# An antibody Fv against a winged helix-turn-helix protein

The target is a winged helix-turn-helix domain-containing protein, possibly a single domain of it. The binding site spans helices, strands and loops, and is rich in arginine and lysine.

Target sequence: MKPEEYFGVNAGKVWKVLKDAGRPLTAREIARTAGLKITDVYGALGWLGREGKIEIVEEGKRRLYRLLE

Starting Fv: VH: QVQLVESGGGVVRPGRSLRLSCAASGFTFSSYGMNWVRQAPGKGLEWVAYIDYYTGRKYYRDSVKGRFTISRDDSKNTLYLQMNSLRTEDTAVYYCAREGRIYDSNNYSTNGIDVWGLGTTVTVSS VL: DIVMTQSPLSLSVTPGEPASISCRSSQSLLTPDGDNLLDWYLQKPGHSPQLLIYLGSERFSGVPDRFSGSGSGTEYTLKISRVEAEDVGVYYCMQELDLPLTFGQGTKLEIK

Here is the predicted structure of the unmutated complex.
């Protein structure tokens, strides 16, 4: 499997989850909804972050992720 | 008030089937992941199955895969557990359990189990 | 699966005295985002479990401040500063990092 097929597919799954949630999510919430291991979610978030498609939301002690418009 | 009420437990012989239901009220059921957790008599807690709220993705403990099916009907605010090919080791109280959400109401909460049902008893014996 | 190990499995406490329960996980429950994905539950006799502590140290709504959680990574502790009669039951730790969700064996708390 080519790296872009693996990471890009996971990024697509994570993007879809974040789009449909309509609110910031933790990596753990993303993993359950996307059907991914949490480690793969962090890889996908890195991919989306490199593409400028997400932002980190820090509320209290929690780190969440959401789509940029 | 948030409430989960299980039903459908009973006494059955090994190899038979039962269907458990969990009626949810007091919250937007369609926005929460849901679990089944069981407790054998005099024993600890054991997770059984999970169903995601958005995709409906299902997960099971290994010992029930192929025999149990978790499902949900959001229009009826009901979670189900179809239990086929029951074994004596499946004897337990079965709890419906809600996965918490981070942006729940006015406060951040856990993604663990934040609400438990009352439990329904399943006894599998010859 | 992540194995959760509690100690002690049974605890007998004089009312008004402190109690301490330990929970160890077979792998770290601390995420790169800094969250400790460890929860504590109390099951009172004849009742369903109830959430006490989440994220290792956060008290759930309505839980008295005599309950506190601490720890990180693989080792976590639940403390009750002054045990009361209503605290009797079985305490469970649970990891929420991965499925299957897994619980410790339980710690039965009794009053002397």
């Amino acid at each position: 499997m080519k790296p872009e097929e693996y990471f890009g597919v996971n990024a697509g799954k994570v993007w879809k989850v974040l789009k449909d949630a309509g609110r910031p999510l933790t990596a753990r919430e993303i993993a359950r909804t996307a059907g991914l291991k949490i480690t793969d979610v962090y890889g996908a978030l890195g991919w989306l972050g490199r593409e400028g498609k997400i932002e980190i939301v820090e509320e209290g002690k929690r780190r969440l992720y959401r789509l940029l418009e | 008030q948030v409430q989960l009420v299980e039903s459908g437990g009973g006494v059955v012989r090994p190899g038979r089937s039962l269907r458990l239901s969990c009626a949810a009220s007091g919250f937007t059921f369609s926005s929460y992941g849901m679990n089944w957790v069981r407790q054998a008599p005099g024993k600890g807690l054991e997770w059984v199955a999970y169903i995601d709220y958005y995709t409906g993705r299902k997960y099971y403990r290994d010992s029930v895969k192929g025999r149990f099916t978790i499902s949900r009907d959001d229009s009826k605010n009901t979670l189900y557990l179809q239990m086929n090919s029951l074994r004596t080791e499946d004897t337990a109280v079965y709890y419906c359990a809600r996965e918490g959400r981070i942006y729940d109401s006015n406060n951040y909460s856990t993604n663990g189990i934040d609400v438990w049902g009352l439990g329904t008893t399943v006894t599998v014996s010859s | 699966d992540i194995v959760m190990t509690q100690s002690p499995l049974s605890l007998s406490v004089t009312p008004g005295e402190p109690a301490s329960i330990s929970c160890r996980s077979s792998q770290s429950l601390l995420t790169p985002d800094g969250d400790n994905l460890l929860d504590w539950y109390l099951q009172k006799p004849g009742h369903s479990p109830q959430l006490l502590i989440y994220l290792g140290s956060e008290r759930f709504s309505g839980v008295p401040d005599r309950f506190s959680g601490s720890g990180s990574g693989t080792e976590y502790t639940l403390k009750i500063s002054r045990v009361e009669a209503e605290d009797v039951g079985v305490y469970y730790c649970m990891q929420e990092l991965d499925l299957p969700l897994t619980f410790g064996q339980g710690t039965k708390l009794e009053i002397k």

All structures and outcomes here come from computation, and none was measured experimentally. Binder residues are marked VH or VL, and unmarked residues belong to the target. Numbering is sequential along each chain and follows no antibody scheme. Each candidate is built on, and compared with, the best design so far: the incumbent.

## CDR-H3 and CDR-L1

Can I order VH E99A/VL L37I without worrying about losing binding? VH E99 forms salt bridges with target R28 and R32, and VL L37 rests against R28.

Prediction: No, binding likely drops. The complex cannot be modelled reliably, so the new contacts are unknown. Removing an acid from beside two arginines is a plausible cause, but the two changes cannot be separated.

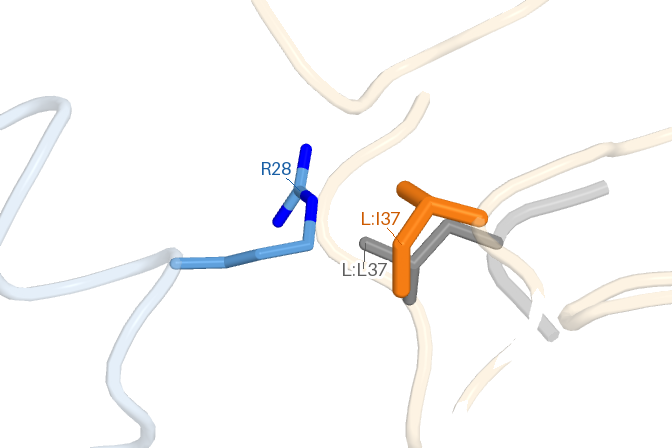
VL L37I beside target R28, with the old side chain in gray, the new one in orange and the target in blue. The close-ups each come from a single predicted structure, whose polar contacts are dashed; the text follows the consensus of the predictions, so the two can differ.

Will the target be bound less tightly after VL D33F? The aspartate hydrogen-bonds to Y42 and Y65, forms a salt bridge with R63 and lies against all three.

Prediction: Yes, far less tightly. No dependable structure emerges. Phenylalanine can supply neither the charge nor the hydrogen bonds, and its ring may be too bulky here.

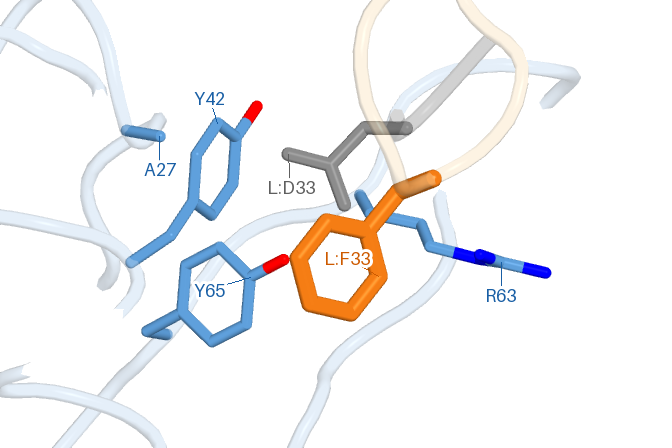
VL D33F with target A27, Y42, R63 and Y65.

Does VH Y103E favour binding or disfavour it? The tyrosine only grazes E59.

Prediction: It favours binding, and this candidate becomes the incumbent. The glutamate finds no lasting partner on the target. Elsewhere, VH R57 gains a hydrogen bond to the T33 backbone, while VH N111 loses its hydrogen bond to T26 and its packing against R28 and E29. These contacts do not explain the gain.

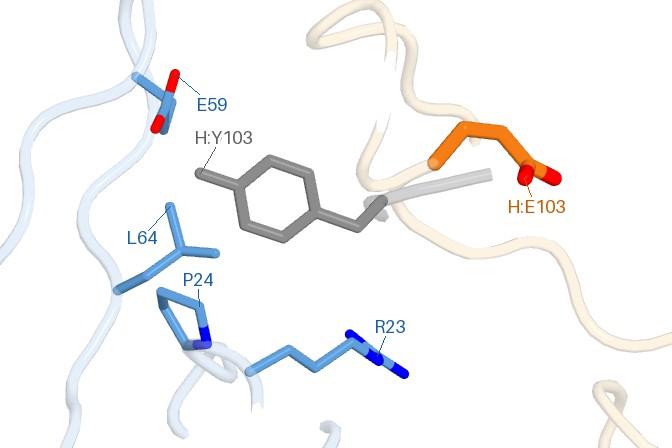
VH Y103E with target R23, P24, E59 and L64.

Should VH E99K go into the affinity-maturation round? In the incumbent, this glutamate lies against R28 and pairs with the charges of R28 and R32.

Prediction: No; it seems to undermine binding severely. The Fv cannot be placed on the target with confidence. Lysine probably turns attraction to the two arginines into repulsion.

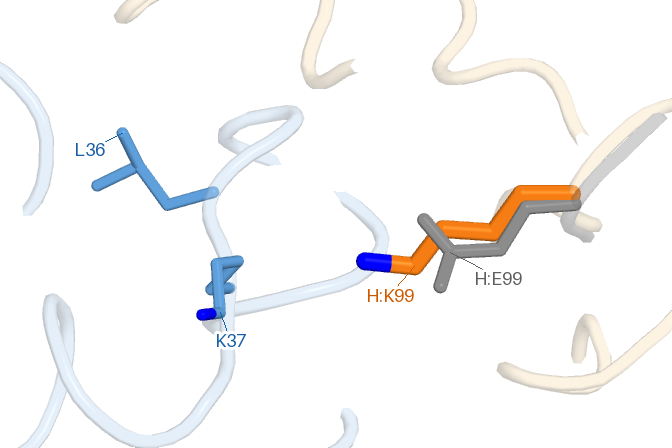
VH E99K with target L36 and K37, the old binder superimposed on the new pose.

Would the VL D33E variant outcompete the incumbent for the target? The change lengthens the acid that engages Y42, R63 and Y65 by one carbon.

Prediction: No, it would plausibly lose by a wide margin. Glutamate keeps the packing and both hydrogen bonds but drops the R63 salt bridge. VL T31 and VL L37 also lose their packing against Y42 and R28, respectively, although CDR-H3 gains some contacts. The position appears to need the right reach as well as the right charge.

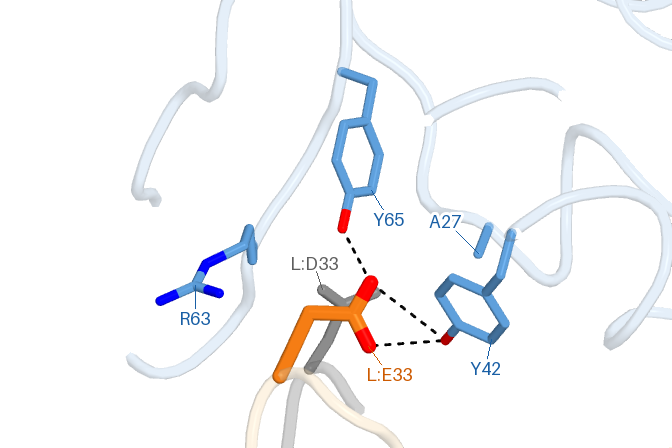
VL D33E with target A27, Y42, R63 and Y65.

What is the verdict on VL T31Y/D33P: tighter, looser or the same binding? VL T31 touches and hydrogen-bonds to Y42, while VL D33 holds Y42, R63 and Y65.

Prediction: Much looser. There is no trustworthy model of the new contacts. Losing the aspartate may be enough, given the other changes at that position, but proline's backbone constraint or the bulky tyrosine could contribute.

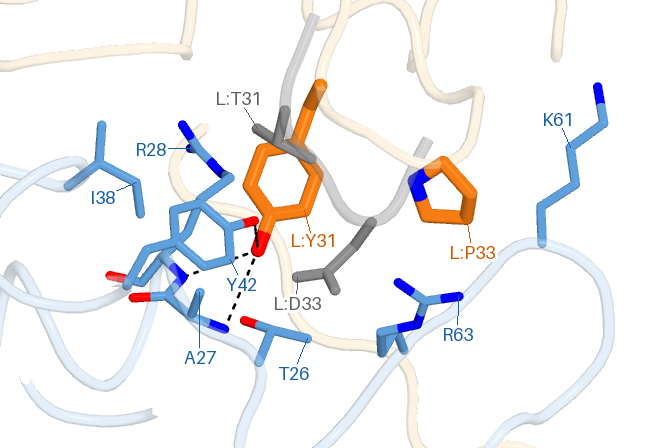
VL T31Y/D33P with target residues including R28, I38, Y42 and R63.

## CDR-H3 and CDR-L3

Can I order VH S109Y without risking a loss of binding? The serine hydrogen-bonds to R62.

Prediction: Yes, binding should improve, and the change is carried forward. Tyrosine gives up that hydrogen bond and settles against T26 and R62. Its broad ring probably covers surface that serine cannot reach, and aromatic rings generally sit well against arginine.

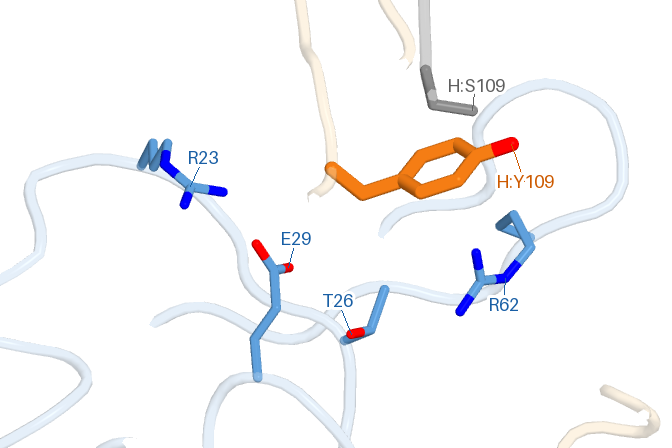
VH S109Y with target R23, T26, E29 and R62, the old binder superimposed on the new pose.

Will the target be bound less tightly after VH N111I/VL L97Y? In the incumbent, VH N111 only brushes R28, and VL L97 leans on I38.

Prediction: No, more tightly, so both changes join the incumbent. Each new side chain keeps much the same contact as the old one. VL E96 gains packing against R28, while VH E99 loses its R32 salt bridge and VH R57 its packing against A34. Better burial of nonpolar surface is possible, but neither change can be credited alone.

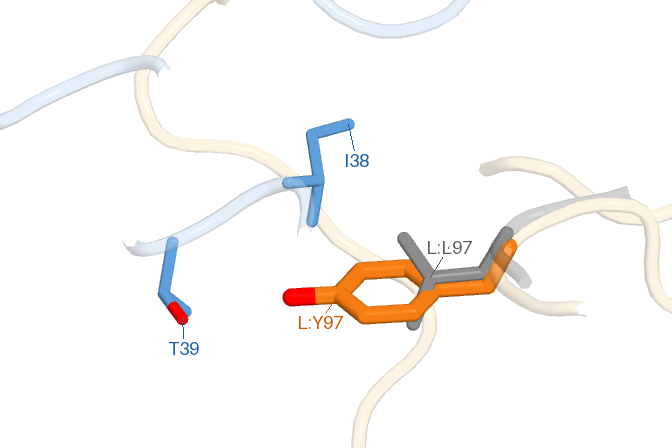
VL L97Y with target I38 and T39.

Does VH T110Y/VL E96Y favour binding or disfavour it? VH T110 hydrogen-bonds to R28 and E29 through both side chain and backbone, and touches E29. VL E96 lies against R28, forms a salt bridge with it and makes a backbone hydrogen bond to R32.

Prediction: It strongly disfavours binding. VH Y110 keeps only the packing against E29. VL Y96 still touches R28 and makes a backbone hydrogen bond to it, but the salt bridge and the bond to R32 are gone. Together, the rings seem to dismantle a polar network that new hydrogen bonds elsewhere cannot replace.

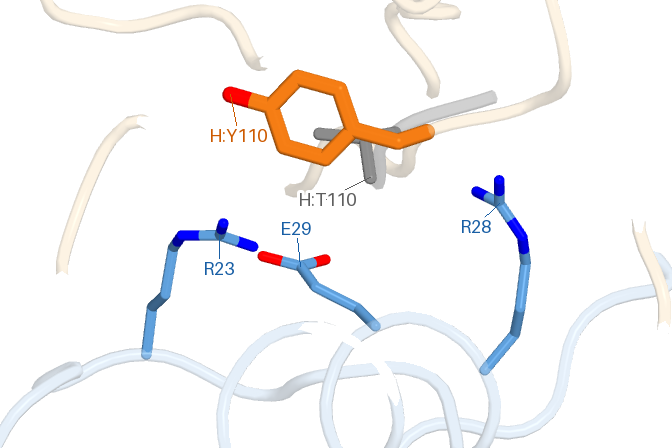
VH T110Y with target R23, R28 and E29.

## Around the target's strands

Should VH D104N go into the affinity-maturation round? The aspartate sits near E59, which is also negative.

Prediction: It is optional; binding seems unaffected, and the incumbent stays. Asparagine removes the like-charge pairing and rests against E59, while VL E96 loses its packing against R28. The repulsion may be mild, or the two effects may cancel.

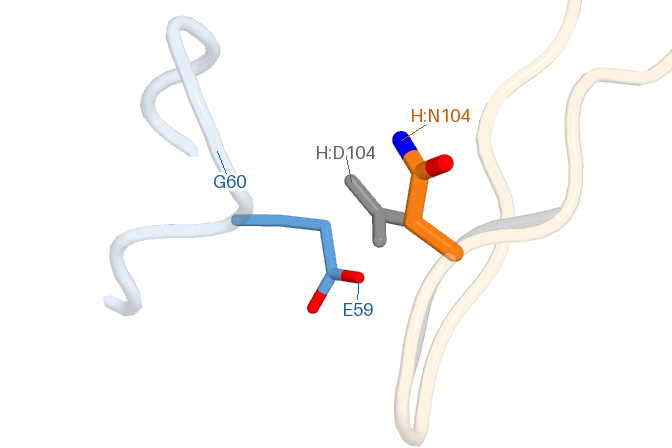
VH D104N with target E59 and G60.

Would the VL E58D variant outcompete the incumbent? This CDR-L2 glutamate forms a salt bridge with K61.

Prediction: Plausibly not; they look evenly matched, and the change is left out. Aspartate pairs with both K61 and R62. Either acid seems adequate, perhaps because these long, flexible partners can adjust to its length.

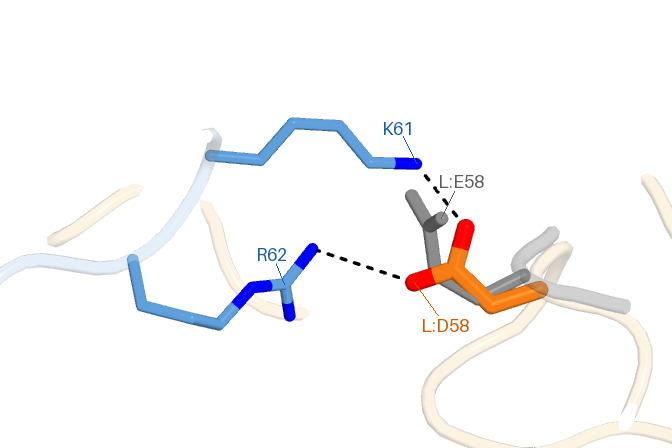
VL E58D with target K61 and R62.

Is binding tighter, looser or the same with VH D104N/Y108W? VH D104 lies near E59. VH Y108 sits against R23 and hydrogen-bonds to it through both side chain and backbone.

Prediction: About the same, so neither change is kept. The asparagine touches and hydrogen-bonds to E59. Tryptophan retains the packing and backbone bond to R23 but loses the side-chain bond, so a small gain may offset a small loss.

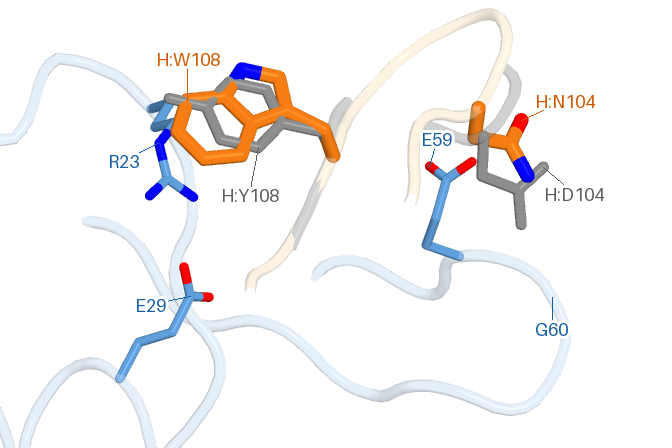
VH D104N/Y108W with target R23, E29, E59 and G60.

## CDR-H2, CDR-H3 and CDR-L3

Can I order VH Y54W/VL Y97L without worrying about losing binding? VH Y54 contacts D20. VL Y97, which reverts here to its starting leucine, contacts I38.

Prediction: Yes, binding should hold steady, though the incumbent keeps its place. Tryptophan spreads across V17, D20, A21 and T33, and leucine still meets I38. VH E99 regains its R32 salt bridge, while VL E96 loses its R28 packing and its backbone bond to R32. The two changes could each be neutral or could balance each other.

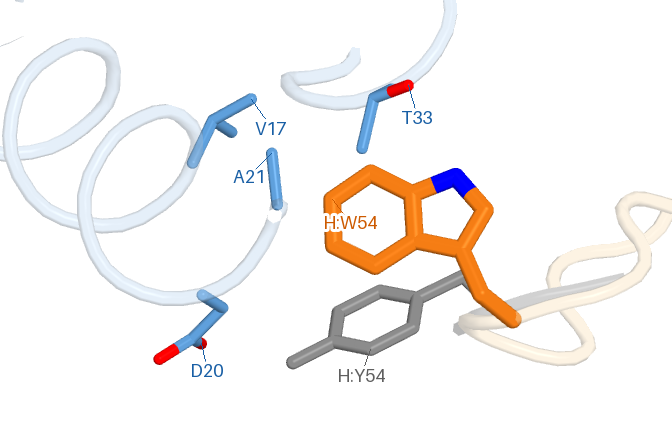
VH Y54W with target V17, D20, A21 and T33.

Will the target be bound less tightly after VH Y109E? The tyrosine lies against T26 and R62.

Prediction: Yes, much less tightly. Yet glutamate touches both residues and adds a salt bridge to R62. Elsewhere, VH E99 and VL D98 gain contacts, and VL E58 loses its salt bridge to K61. The contacts do not readily explain so large a drop. Since tyrosine outperforms both serine and glutamate, ring surface may matter more here than polar pairing.

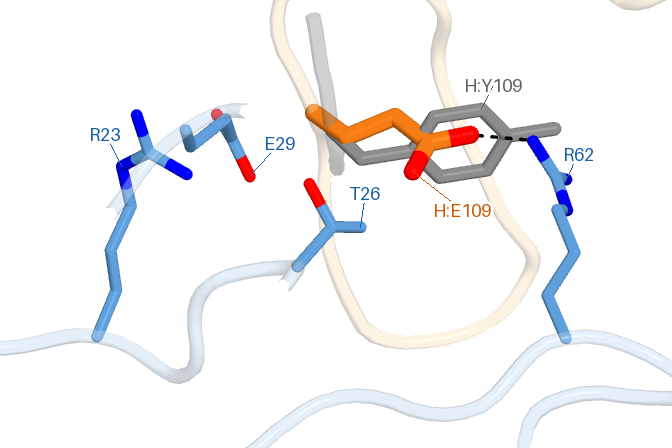
VH Y109E with target R23, T26, E29 and R62.

Does VH T55E/VL E96D favour binding or disfavour it? VH T55 hardly reaches T33. VL E96 has packing and a salt bridge with R28, plus a backbone hydrogen bond to R32.

Prediction: It favours binding, and both changes are carried forward. VH E55 forms a salt bridge with K16, although it also lies against the like-charged D20. VL D96 keeps the glutamate's contacts and adds a salt bridge to R32. VH I111 and VL D98 gain contacts, while VH Y59 and VH T110 lose hydrogen bonds involving backbone atoms. The new charge pairs are a likely reason, but each change's share is unknown.

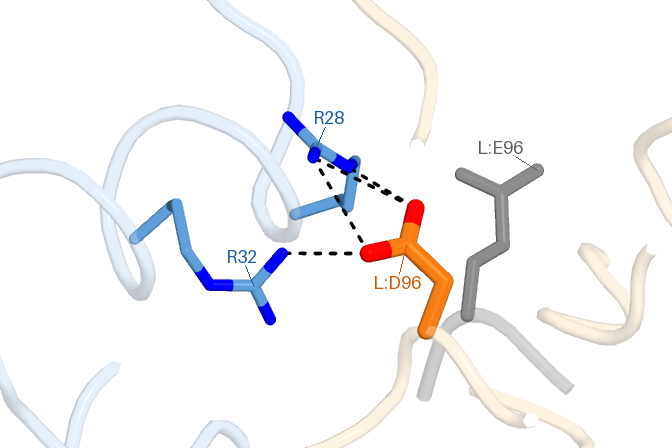
VL E96D with target R28 and R32.

Should VH E99Y/T110Y go into the affinity-maturation round? VH E99 forms a salt bridge with R28. VH T110 hydrogen-bonds to R28 and E29 and rests against E29.

Prediction: No; it seems to undermine binding badly. VH Y99 touches and hydrogen-bonds to R32 but cannot replace the R28 salt bridge. VH Y110 lies against E29 and R32, with a backbone bond to R28 in place of threonine's side-chain bonds. Weaker polar pairing around R28 and E29 probably outweighs the hydrogen bonds that VH Y54 gains to K16 and D20.

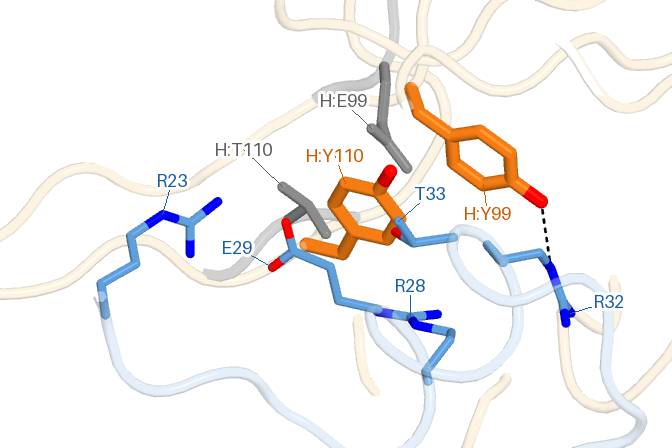
VH E99Y/T110Y with target R23, R28, E29, R32 and T33.

## The whole interface

The best design overall carries VH T55E/Y103E/S109Y/N111I and VL E96D/L97Y. It is predicted to bind far better than the starting Fv, and its interface is modelled with confidence.

Final Fv: VH: QVQLVESGGGVVRPGRSLRLSCAASGFTFSSYGMNWVRQAPGKGLEWVAYIDYYEGRKYYRDSVKGRFTISRDDSKNTLYLQMNSLRTEDTAVYYCAREGRIEDSNNYYTIGIDVWGLGTTVTVSS VL: DIVMTQSPLSLSVTPGEPASISCRSSQSLLTPDGDNLLDWYLQKPGHSPQLLIYLGSERFSGVPDRFSGSGSGTEYTLKISRVEAEDVGVYYCMQDYDLPLTFGQGTKLEIK

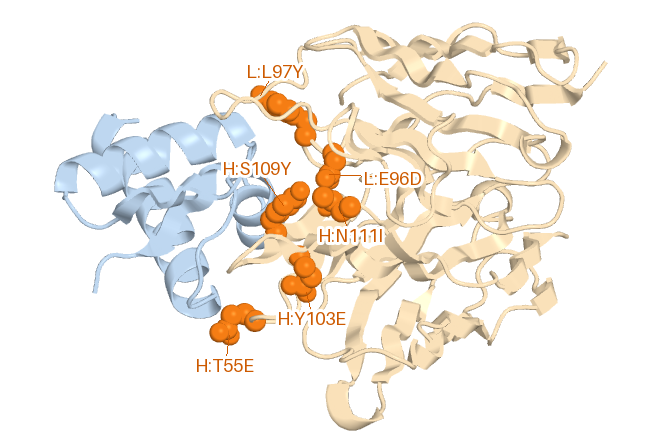
The final complex, with the target in pale blue, the binder in pale orange and the side chains that differ from the start as orange spheres.

The predictions favour well-placed acids facing this target's basic residues. The clearest case is VL D33, set among Y42, R63 and Y65, where even glutamate falls far short. Around R28, E29 and R32, they favour acids at VH 99 and VL 96 and a small hydrogen-bonding side chain at VH 110, although the last two positions are tested only in paired changes.

They also favour tyrosine at VH 109, against T26 and R62, and glutamate over tyrosine at VH 103, for reasons the contacts leave open. VH E55 with VL D96, and VH I111 with VL Y97, are supported as pairs. Conservative changes appear tolerated at VL 58 and VH 104, as does tryptophan at VH 54 or VH 108 in the combinations tried.

The predictions argue against replacing VL D33, putting a positive charge at VH 99, or crowding the polar network at R28 and E29 with tyrosines. They also argue against trading the VH 109 ring for glutamate: even on this basic surface, an added salt bridge does not guarantee tighter predicted binding.